The binder covered a mixed surface of helices and strands on ArdA, an antirestriction protein from Campylobacter, where acidic side chains lay among aromatic and aliphatic ones. The binder itself was a 77-residue helical miniprotein that made most of its contacts through its second helix.

Target sequence: MLDIGAVCIASWGSYNTCNETEATLGVWVDFNDFEELSEIEEHLKNRHGFDIDGIDEELFIIDDDNGLYPYDADLASAWERYEILKNIDINILKILSDSENIRSMDLDELEKIGDNYIFYSDYTFYDYSVEIFKECYEKEIPDNLKAYIDYDAFARDLGFSCHYIESSDGLLIECA

Starting binder: MDDAVVEQFLERAEDVLELIAEASRNGPNYPAVQEIKRKMQRLKQFAALHPPDVGDPDFFPRVLAIVNEEWDKFRSR

Modelled complex:
């Protein structure tokens, strides 16, 4: 399951001194565990020994395993991005993270993702196309002819005019 | 154009408009918004797959414009 809040936080001050402390190597946190940025800084200070008021003042995202954050983003910028990401359907993010470069999207682009896509669980585009054909044309076709319908041809034609992304997690249809 | 096709299109459009009105009264929630989006997309797909009536080729586009306008009002609030 995609964890949009899982990031690794390091400090530039400690990183640049080549000390092998937690502030140099990074500490994994989950943004979902916190209500505001100051709670994360307090956690790093109290539980992990970060010198927040000193050499560890400049915090950044050294790593994530979700592909959703710009490389080396400062912590405040990453938190702002998380506030947007947490409001987007996780299924849409999961498929887009595999096929699009979400890291490079600005905040305005991210805010629109949730409304721009419809998620279909366990669908292929073929499944969607068959469903569309049945909704639109089934009443018009005599029962004795239904076995001869070329759904592959229909799906190919529909695919030229429909923007979609297929994945093992399901199907996204772009709302245009 | 087949009267059954037009009737089906209008029935679906009315269902979508009713869902938007209901969501506007009750406040948006994620499931309701997703259902409206899905039905709007399916309505557009239905219209695209049925050639326009030679007598009134803009009929489905005009109905879709009404649906889109109500959706935009709902989402911009």
């Amino acid at each position: 399951m995609l964890d949009i809040g899982a990031v690794c936080i390091a400090s530039w001050g400690s990183y640049n001194t080549c000390n092998e402390t937690e502030a140099t190597l990074g500490v994994w946190v989950d943004f979902n565990d916190f209500e505001e940025l100051s709670e994360i800084e307090e956690h790093l200070k109290n539980r992990h020994g970060f010198d927040i008021d000193g050499i560890d003042e400049e915090l950044f995202i050294i790593d994530d395993d979700n592909g959703l954050y710009p490389y080396d983003a400062d912590l405040a910028s990453a938190w702002e991005r998380y506030e947007i990401l947490k409001n987007i359907d996780i299924n849409i993010l999961k498929i887009l993270s595999d096929s699009e470069n979400i890291r490079s999207m600005d905040l305005d682009e991210l805010e629109k993702i949730g409304d721009n896509y419809i998620f279909y669980s366990d669908y292929t585009f073929y499944d969607y196309s068959v469903e569309i054909f049945k909704e639109c044309y089934e009443k018009e076709i005599p029962d004795n002819l239904k076995a001869y319908i070329d759904y592959d041809a229909f799906a190919r034609d529909l695919g030229f005019s429909c923007h979609y992304i297929e994945s093992s997690d399901g199907l996204l249809i772009e709302c245009a | 154009m087949d009267d059954a096709v037009v009737e089906q299109f209008l029935e679906r459009a009315e269902d979508v408009l009713e869902l938007i009105a209901e969501a506007s009264r009750n406040g948006p929630n994620y499931p309701a918004v997703q259902e409206i989006k899905r039905k709007m997309q399916r309505l557009k797909q239905f219209a695209a797959l049925h050639p326009p009536d030679v007598g009134d080729p803009d009929f489905f586009p005009r109905v879709l414009a009404i649906v889109n306008e109500e959706w935009d009002k709902f989402r911009s609030r």

Nothing was tested at the bench; all structures and effects on binding were model predictions. Each trial mutated the best binder so far, called the baseline, and was compared with it.

## Trial 1: Position 75

Given arginine 75 to lysine, the variant was expected to roughly equal the baseline in binding. Both residues formed a salt bridge from the third helix to the target's Asp115, so either positive group seemed adequate here. The starting design remained the baseline.

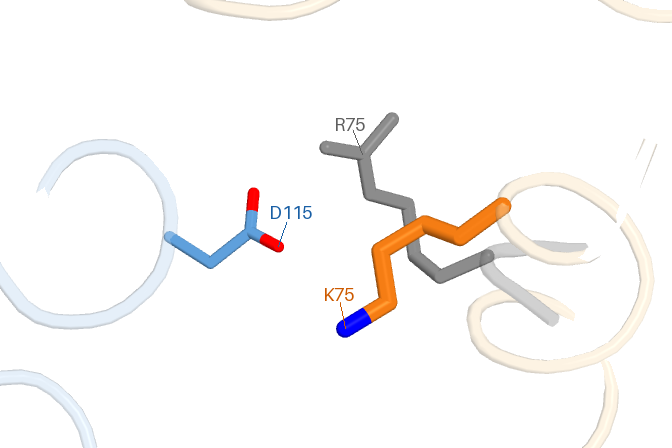
Arginine 75 to lysine beside Asp115, with the old side chain gray, the new one orange and target residues blue. These views use one predicted model apiece and draw its polar contacts as dashes; the text counts only contacts that most of the models share.

## Trial 2: Positions 8 and 38

Together, glutamine 8 to arginine and arginine 38 to lysine were predicted to help binding. In the first helix, Gln8 had only grazed the target's Glu135, whereas Arg8 hydrogen-bonded to the backbone of Glu135 and Cys136 and formed a salt bridge with Glu140. In the second, Lys38 settled against the target's Ile118 and Tyr120, which Arg38 had scarcely reached. Either change could have been responsible, and both entered the baseline.

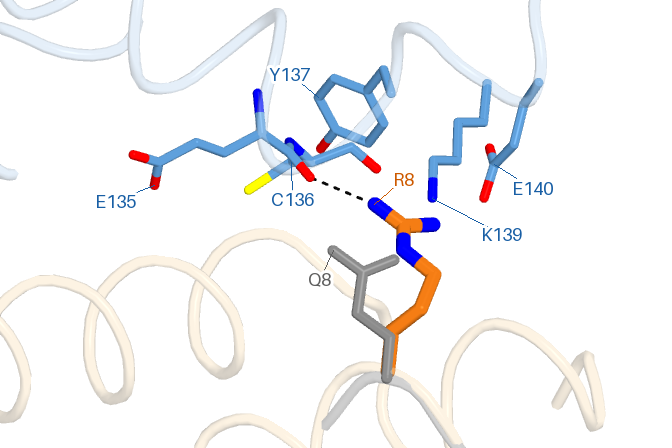
Glutamine 8 to arginine near the target's Glu135, Cys136 and Glu140.

## Trial 3: Position 41

With glutamine 41 to methionine, predicted affinity fell sharply. Gln41, in the second helix, had rested against the target's Ile118, Ile173 and Cys175 while hydrogen-bonding to Tyr128. Methionine lacks the amide for that bond, a possible cause, but the variant could not be placed reliably and was dropped.

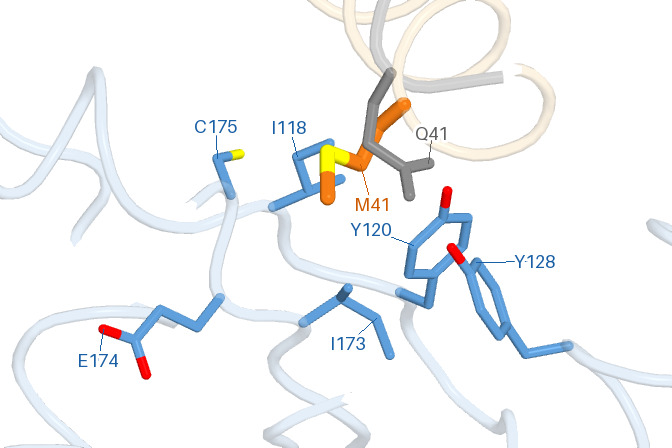
Glutamine 41 to methionine among the target's Ile118, Tyr128, Ile173 and Cys175.

## Trial 4: Position 50

Histidine 50 to phenylalanine made the binder worse at binding in the model. This loop residue kept its contact with the target's Cys136 and added Tyr137, while the binder's Arg42 lost contact with Tyr120. A polar ring may have better suited a site near the target's Glu140, so histidine stayed.

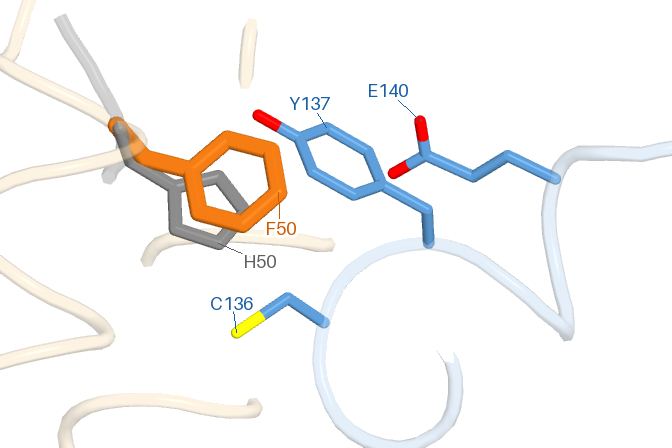
Histidine 50 to phenylalanine near the target's Cys136, Tyr137 and Glu140.

## Trial 5: Position 49

The computed outcome for leucine 49 to phenylalanine was a loss. Late in the second helix, the ring kept leucine's backbone hydrogen bond to the target's Tyr137 and added packing against Ile132, Cys136, Tyr137 and Phe154. However, the binder's Arg12 and Gln41 lost packing against Glu135 and Ile173, respectively. The extra bulk may have shifted the binder, and leucine was retained.

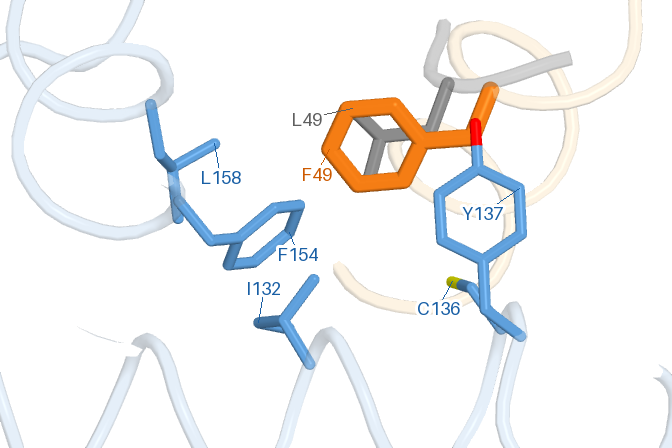
Leucine 49 to phenylalanine amid the target's Ile132, Cys136, Tyr137 and Phe154.

## Trial 6: Position 45

Given glutamine 45 to tryptophan, the variant was expected to surpass the baseline. From the second helix, tryptophan preserved glutamine's hydrogen bond to the target's Tyr128 and its contact with Ile132, and also reached Leu158, Ser161 and Cys162. An indole offers both a broad nonpolar face and a hydrogen-bond donor, which probably suited this largely hydrophobic patch. Trp45 was carried forward.

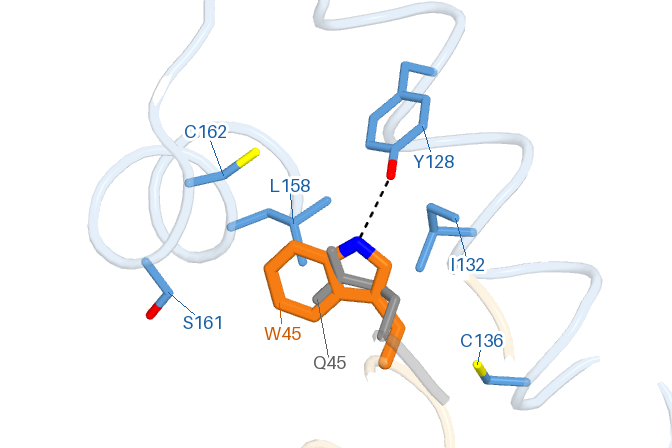
Glutamine 45 to tryptophan among the target's Tyr128, Ile132, Leu158, Ser161 and Cys162.

## Trial 7: Position 46

For this binder, phenylalanine 46 to isoleucine hindered predicted binding. The second-helix ring had lain against the target's Cys136, which the shorter, branched isoleucine hardly reached. The binder's Arg8 also lost its salt bridge to Glu140. Hydrophobicity alone was apparently insufficient, and the baseline stood.

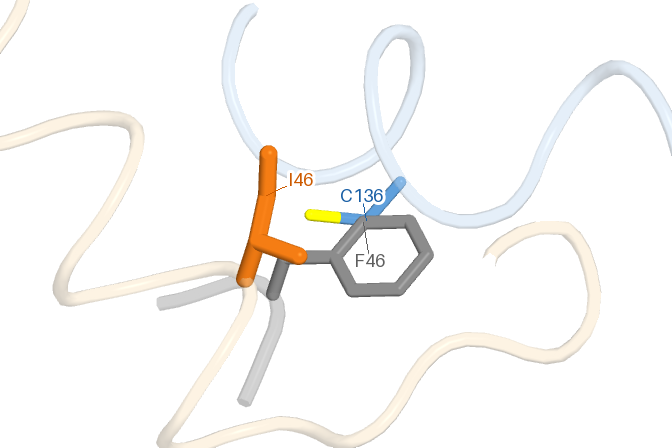
Phenylalanine 46 to isoleucine beside the target's Cys136.

## Trial 8: Position 71

With tryptophan 71 to phenylalanine, modelled affinity dropped steeply. No trustworthy complex emerged, although Trp71, in the third helix, had only brushed the target's Asp115. So faint a contact did not explain the result; the tryptophan may instead have supported the binder's own fold. It stayed.

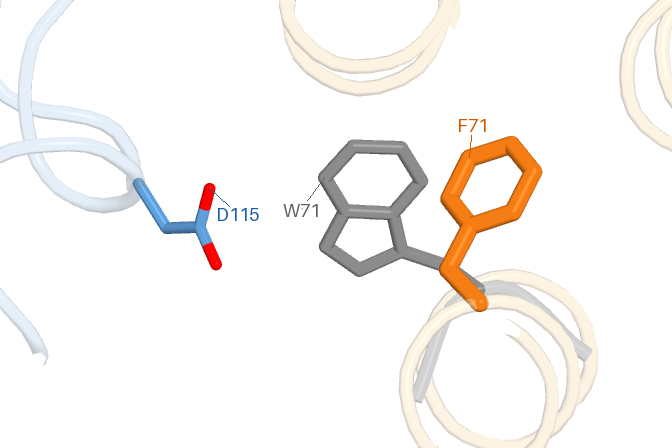
Tryptophan 71 to phenylalanine near the target's Asp115, with the variant overlaid on the baseline's pose.

## Trial 9: Position 46

Phenylalanine 46 to tyrosine was predicted to make the binder bind far worse. The residue facing the target's Cys136 gained only a hydroxyl, yet the binding mode became uncertain. The site may have had no room or partner for that polar group. Phe46 was kept.

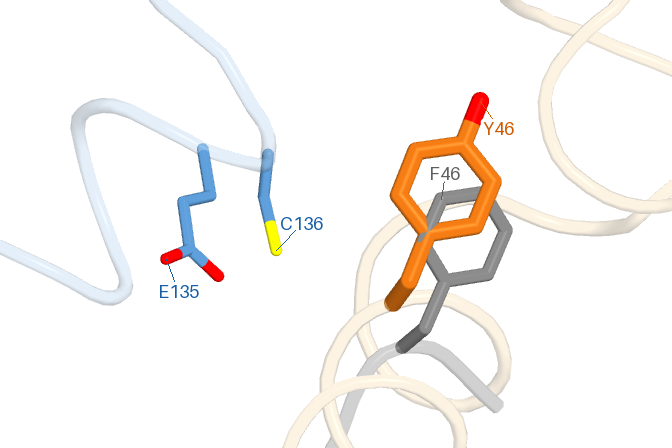
Phenylalanine 46 to tyrosine near the target's Glu135 and Cys136.

## Trial 10: Position 75

The predicted outcome for arginine 75 to lysine, on the current baseline, was a large loss. Arg75 had still paired with the target's Asp115, but the lysine variant had no dependable pose and was discarded. The contacts did not explain the contrast with trial 1, a reminder that a mutation tolerated in one background needs retesting in another.

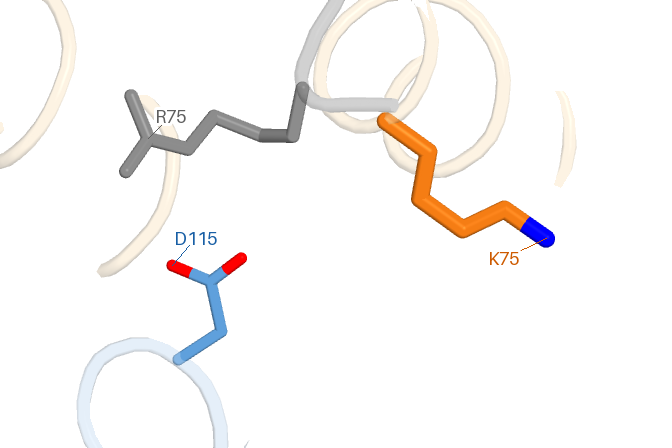
Arginine 75 to lysine near the target's Asp115, with the variant overlaid on the baseline's pose.

## Trial 11: Position 12

Given arginine 12 to leucine, the variant was expected to outperform the baseline. The first helix gave up a salt bridge and a hydrogen bond to the target's Glu135, which leucine only skimmed. Meanwhile the binder's Arg8 regained a hydrogen bond to the Glu135 backbone, and its Arg42 gained contact with Ile132. Removing an arginine may have eased crowding of positive charges around that glutamate. Leu12 joined the baseline.

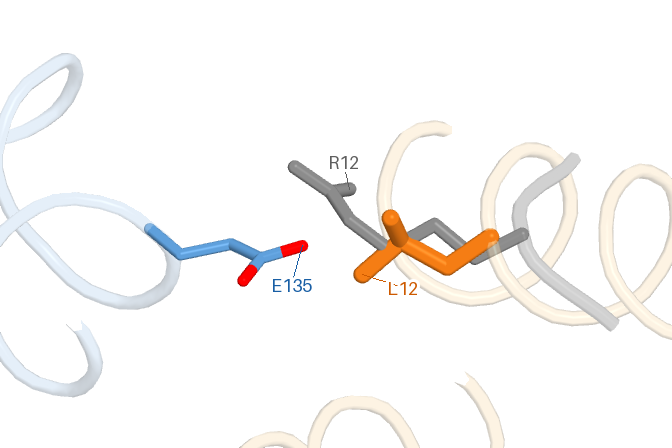
Arginine 12 to leucine beside the target's Glu135.

## Trial 12: Positions 37 and 42

In combination, lysine 37 to arginine and arginine 42 to isoleucine helped modelled binding. Arg37 kept lysine's packing against the target's Asp115 and Ile118 and its hydrogen bonds to the backbone of Gly114 and Tyr117, adding one to the Asp115 backbone. Farther along the second helix, Ile42 still leaned on Glu135 but surrendered salt bridges to Glu131 and Glu135, a hydrogen bond to Tyr120 and contact with Ile132. The binder's Arg8 took over the pairing with Glu135, perhaps offsetting those losses. Both mutations were adopted, their separate effects unknown.

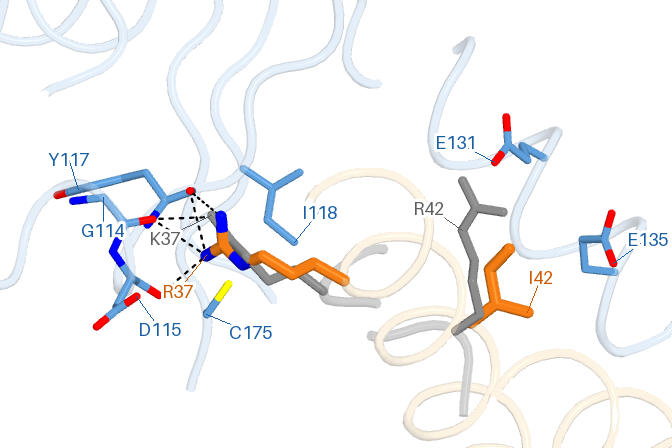
Lysine 37 to arginine and arginine 42 to isoleucine, with the target's Gly114, Asp115, Tyr117, Glu131 and Glu135.

## Trial 13: Position 5

With valine 5 to isoleucine, predicted affinity stayed about where it was. Both first-helix residues rested against the target's Glu140, and the extra carbon found no new partner. Valine remained.

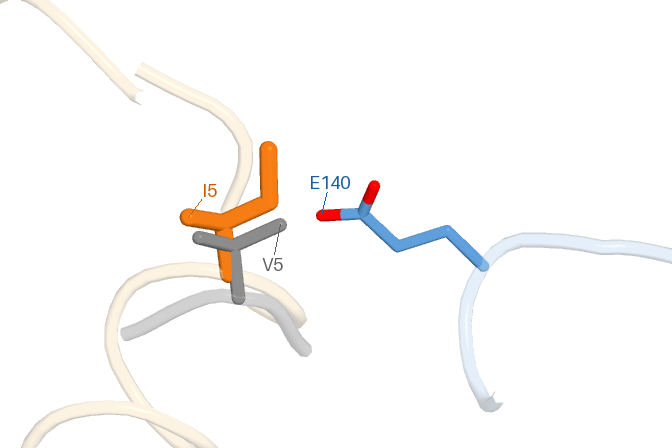
Valine 5 to isoleucine beside the target's Glu140.

## Trial 14: Position 37

Arginine 37 to serine made computed binding much worse. Serine still touched the target's Ile118 but lost the packing against Asp115 and the hydrogen bonds to the backbone of Gly114, Asp115 and Tyr117. It was probably too short to span the gap, and Arg37 stayed.

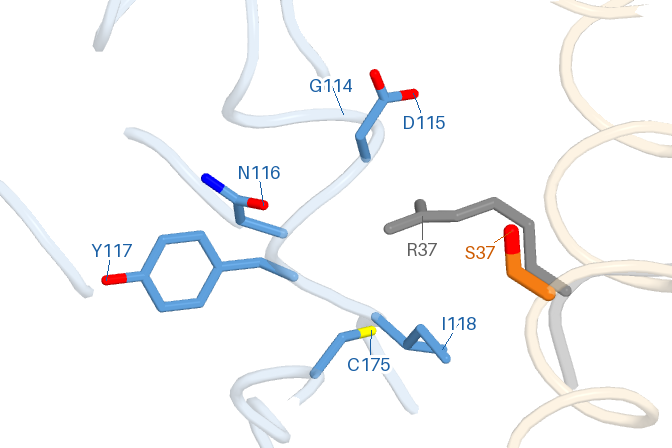
Arginine 37 to serine near the target's Gly114, Asp115, Tyr117 and Ile118.

## Trial 15: Position 12

The modelled outcome for leucine 12 to isoleucine was a wash. Neither isomer made more than glancing contact with the target's Glu135, so branching seemed unimportant at this edge of the interface. The baseline kept leucine.

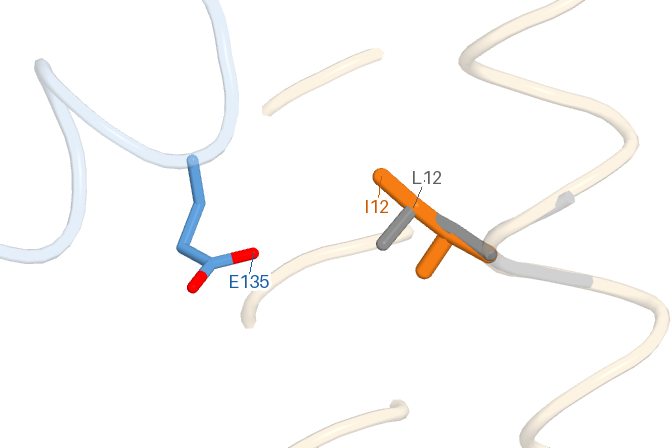
Leucine 12 to isoleucine beside the target's Glu135.

## Trial 16: Position 37

Given arginine 37 to methionine, the variant was expected to bind about as well as the baseline. Methionine lost arginine's hydrogen bonds but lay along the target's Gly114, Asp115 and Ile118, while the binder's Gln34 gained hydrogen bonds to the backbone of Tyr117 and Phe119. Set beside serine, this suggested that length mattered more than charge, at least when a neighbor supplied polar contacts. Arg37 was retained.

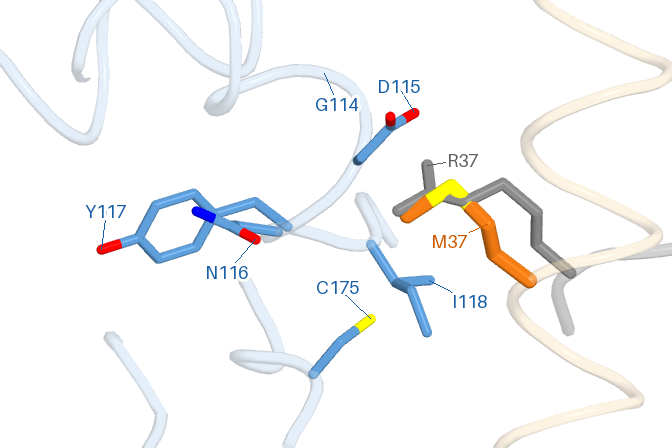
Arginine 37 to methionine near the target's Gly114, Asp115, Tyr117 and Ile118.

## Trial 17: Position 46

For this binder, phenylalanine 46 to glutamate was predicted to hinder binding. Glutamate still contacted the target's Cys136, but the binder's His50 lost its hydrogen bond to Glu140, and its Arg8 switched salt bridges from Glu135 to Glu140. Negative charge was probably unwelcome on this acidic face. With isoleucine and tyrosine also disfavored, the site appeared to prefer a plain aromatic ring, and Phe46 stayed.

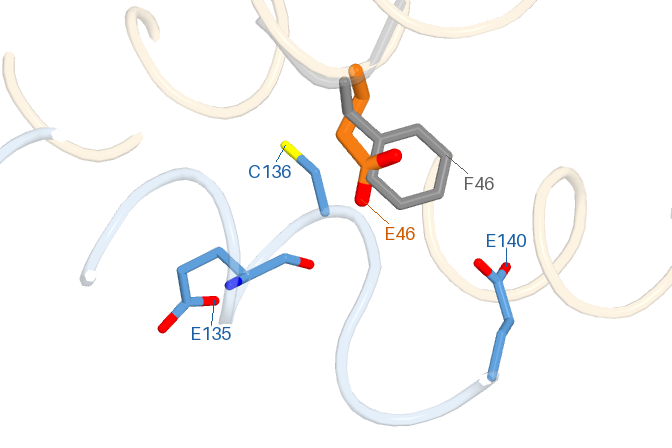
Phenylalanine 46 to glutamate near the target's Glu135, Cys136 and Glu140.

## Trial 18: Positions 41 and 45

With glutamine 41 to leucine and tryptophan 45 to leucine, predicted affinity fell. Leu41 kept contact with the target's Ile118 and added Ile173. Leu45 touched Tyr128, Leu158, Ser161 and Cys162, but lacked tryptophan's hydrogen bond to Tyr128 and its contact with Ile132. Losing the indole was a plausible cause, though the two mutations were not separated. Neither was kept.

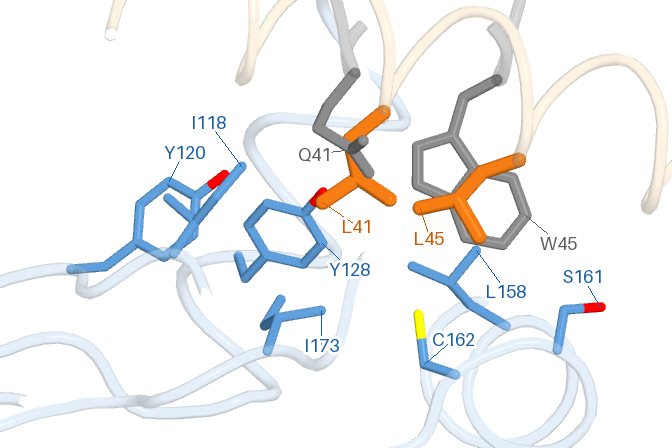
Glutamine 41 to leucine and tryptophan 45 to leucine, with the target's Ile118, Tyr128, Leu158, Cys162 and Ile173.

## The resulting design

The best design came from trial 12 and carried Arg8, Leu12, Arg37, Lys38, Ile42 and Trp45. It was predicted to bind far better than the starting binder, through a confidently modelled interface.

Final binder: MDDAVVERFLELAEDVLELIAEASRNGPNYPAVQEIRKKMQILKWFAALHPPDVGDPDFFPRVLAIVNEEWDKFRSR

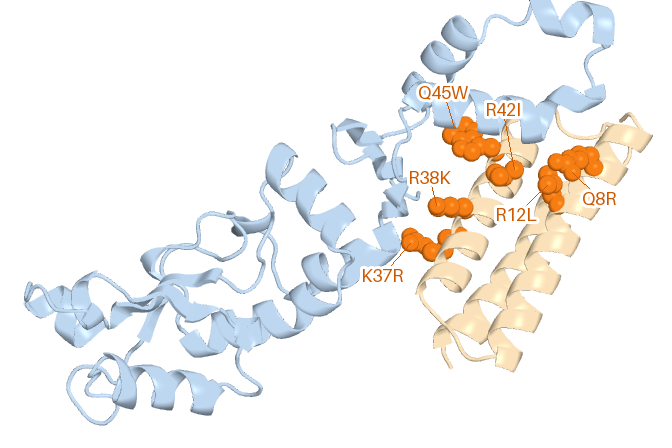
The final complex, with the target pale blue, the binder pale orange and side chains that differ from the start as orange spheres.

The predictions favored an interface carried by the binder's second helix. They called for a long side chain at 37, arginine or methionine, along the target's Gly114 to Ile118, and tryptophan at 45 to reach Leu158 while hydrogen-bonding to Tyr128. Phenylalanine was preferred at 46 against Cys136, leucine at 49 by Tyr137 and Phe154, glutamine at 41 by Ile118, and histidine at 50 by Glu140.

Around this core, the favored design paired Arg8 with the target's Glu135 and Arg75 with Asp115, laid Lys38 against Ile118 and Tyr120, and kept the untested Tyr30 hydrogen-bonded to Asp89. Aliphatic residues served at 5, 12 and 42, so the acidic surface did not seem to need positive charge everywhere. The predictions argued against shortening residue 37 to serine, placing methionine at 41, adding polarity or losing the ring at 46, putting phenylalanine at 49 or 50, and assuming that conservative replacements of Trp71 or Arg75 were safe.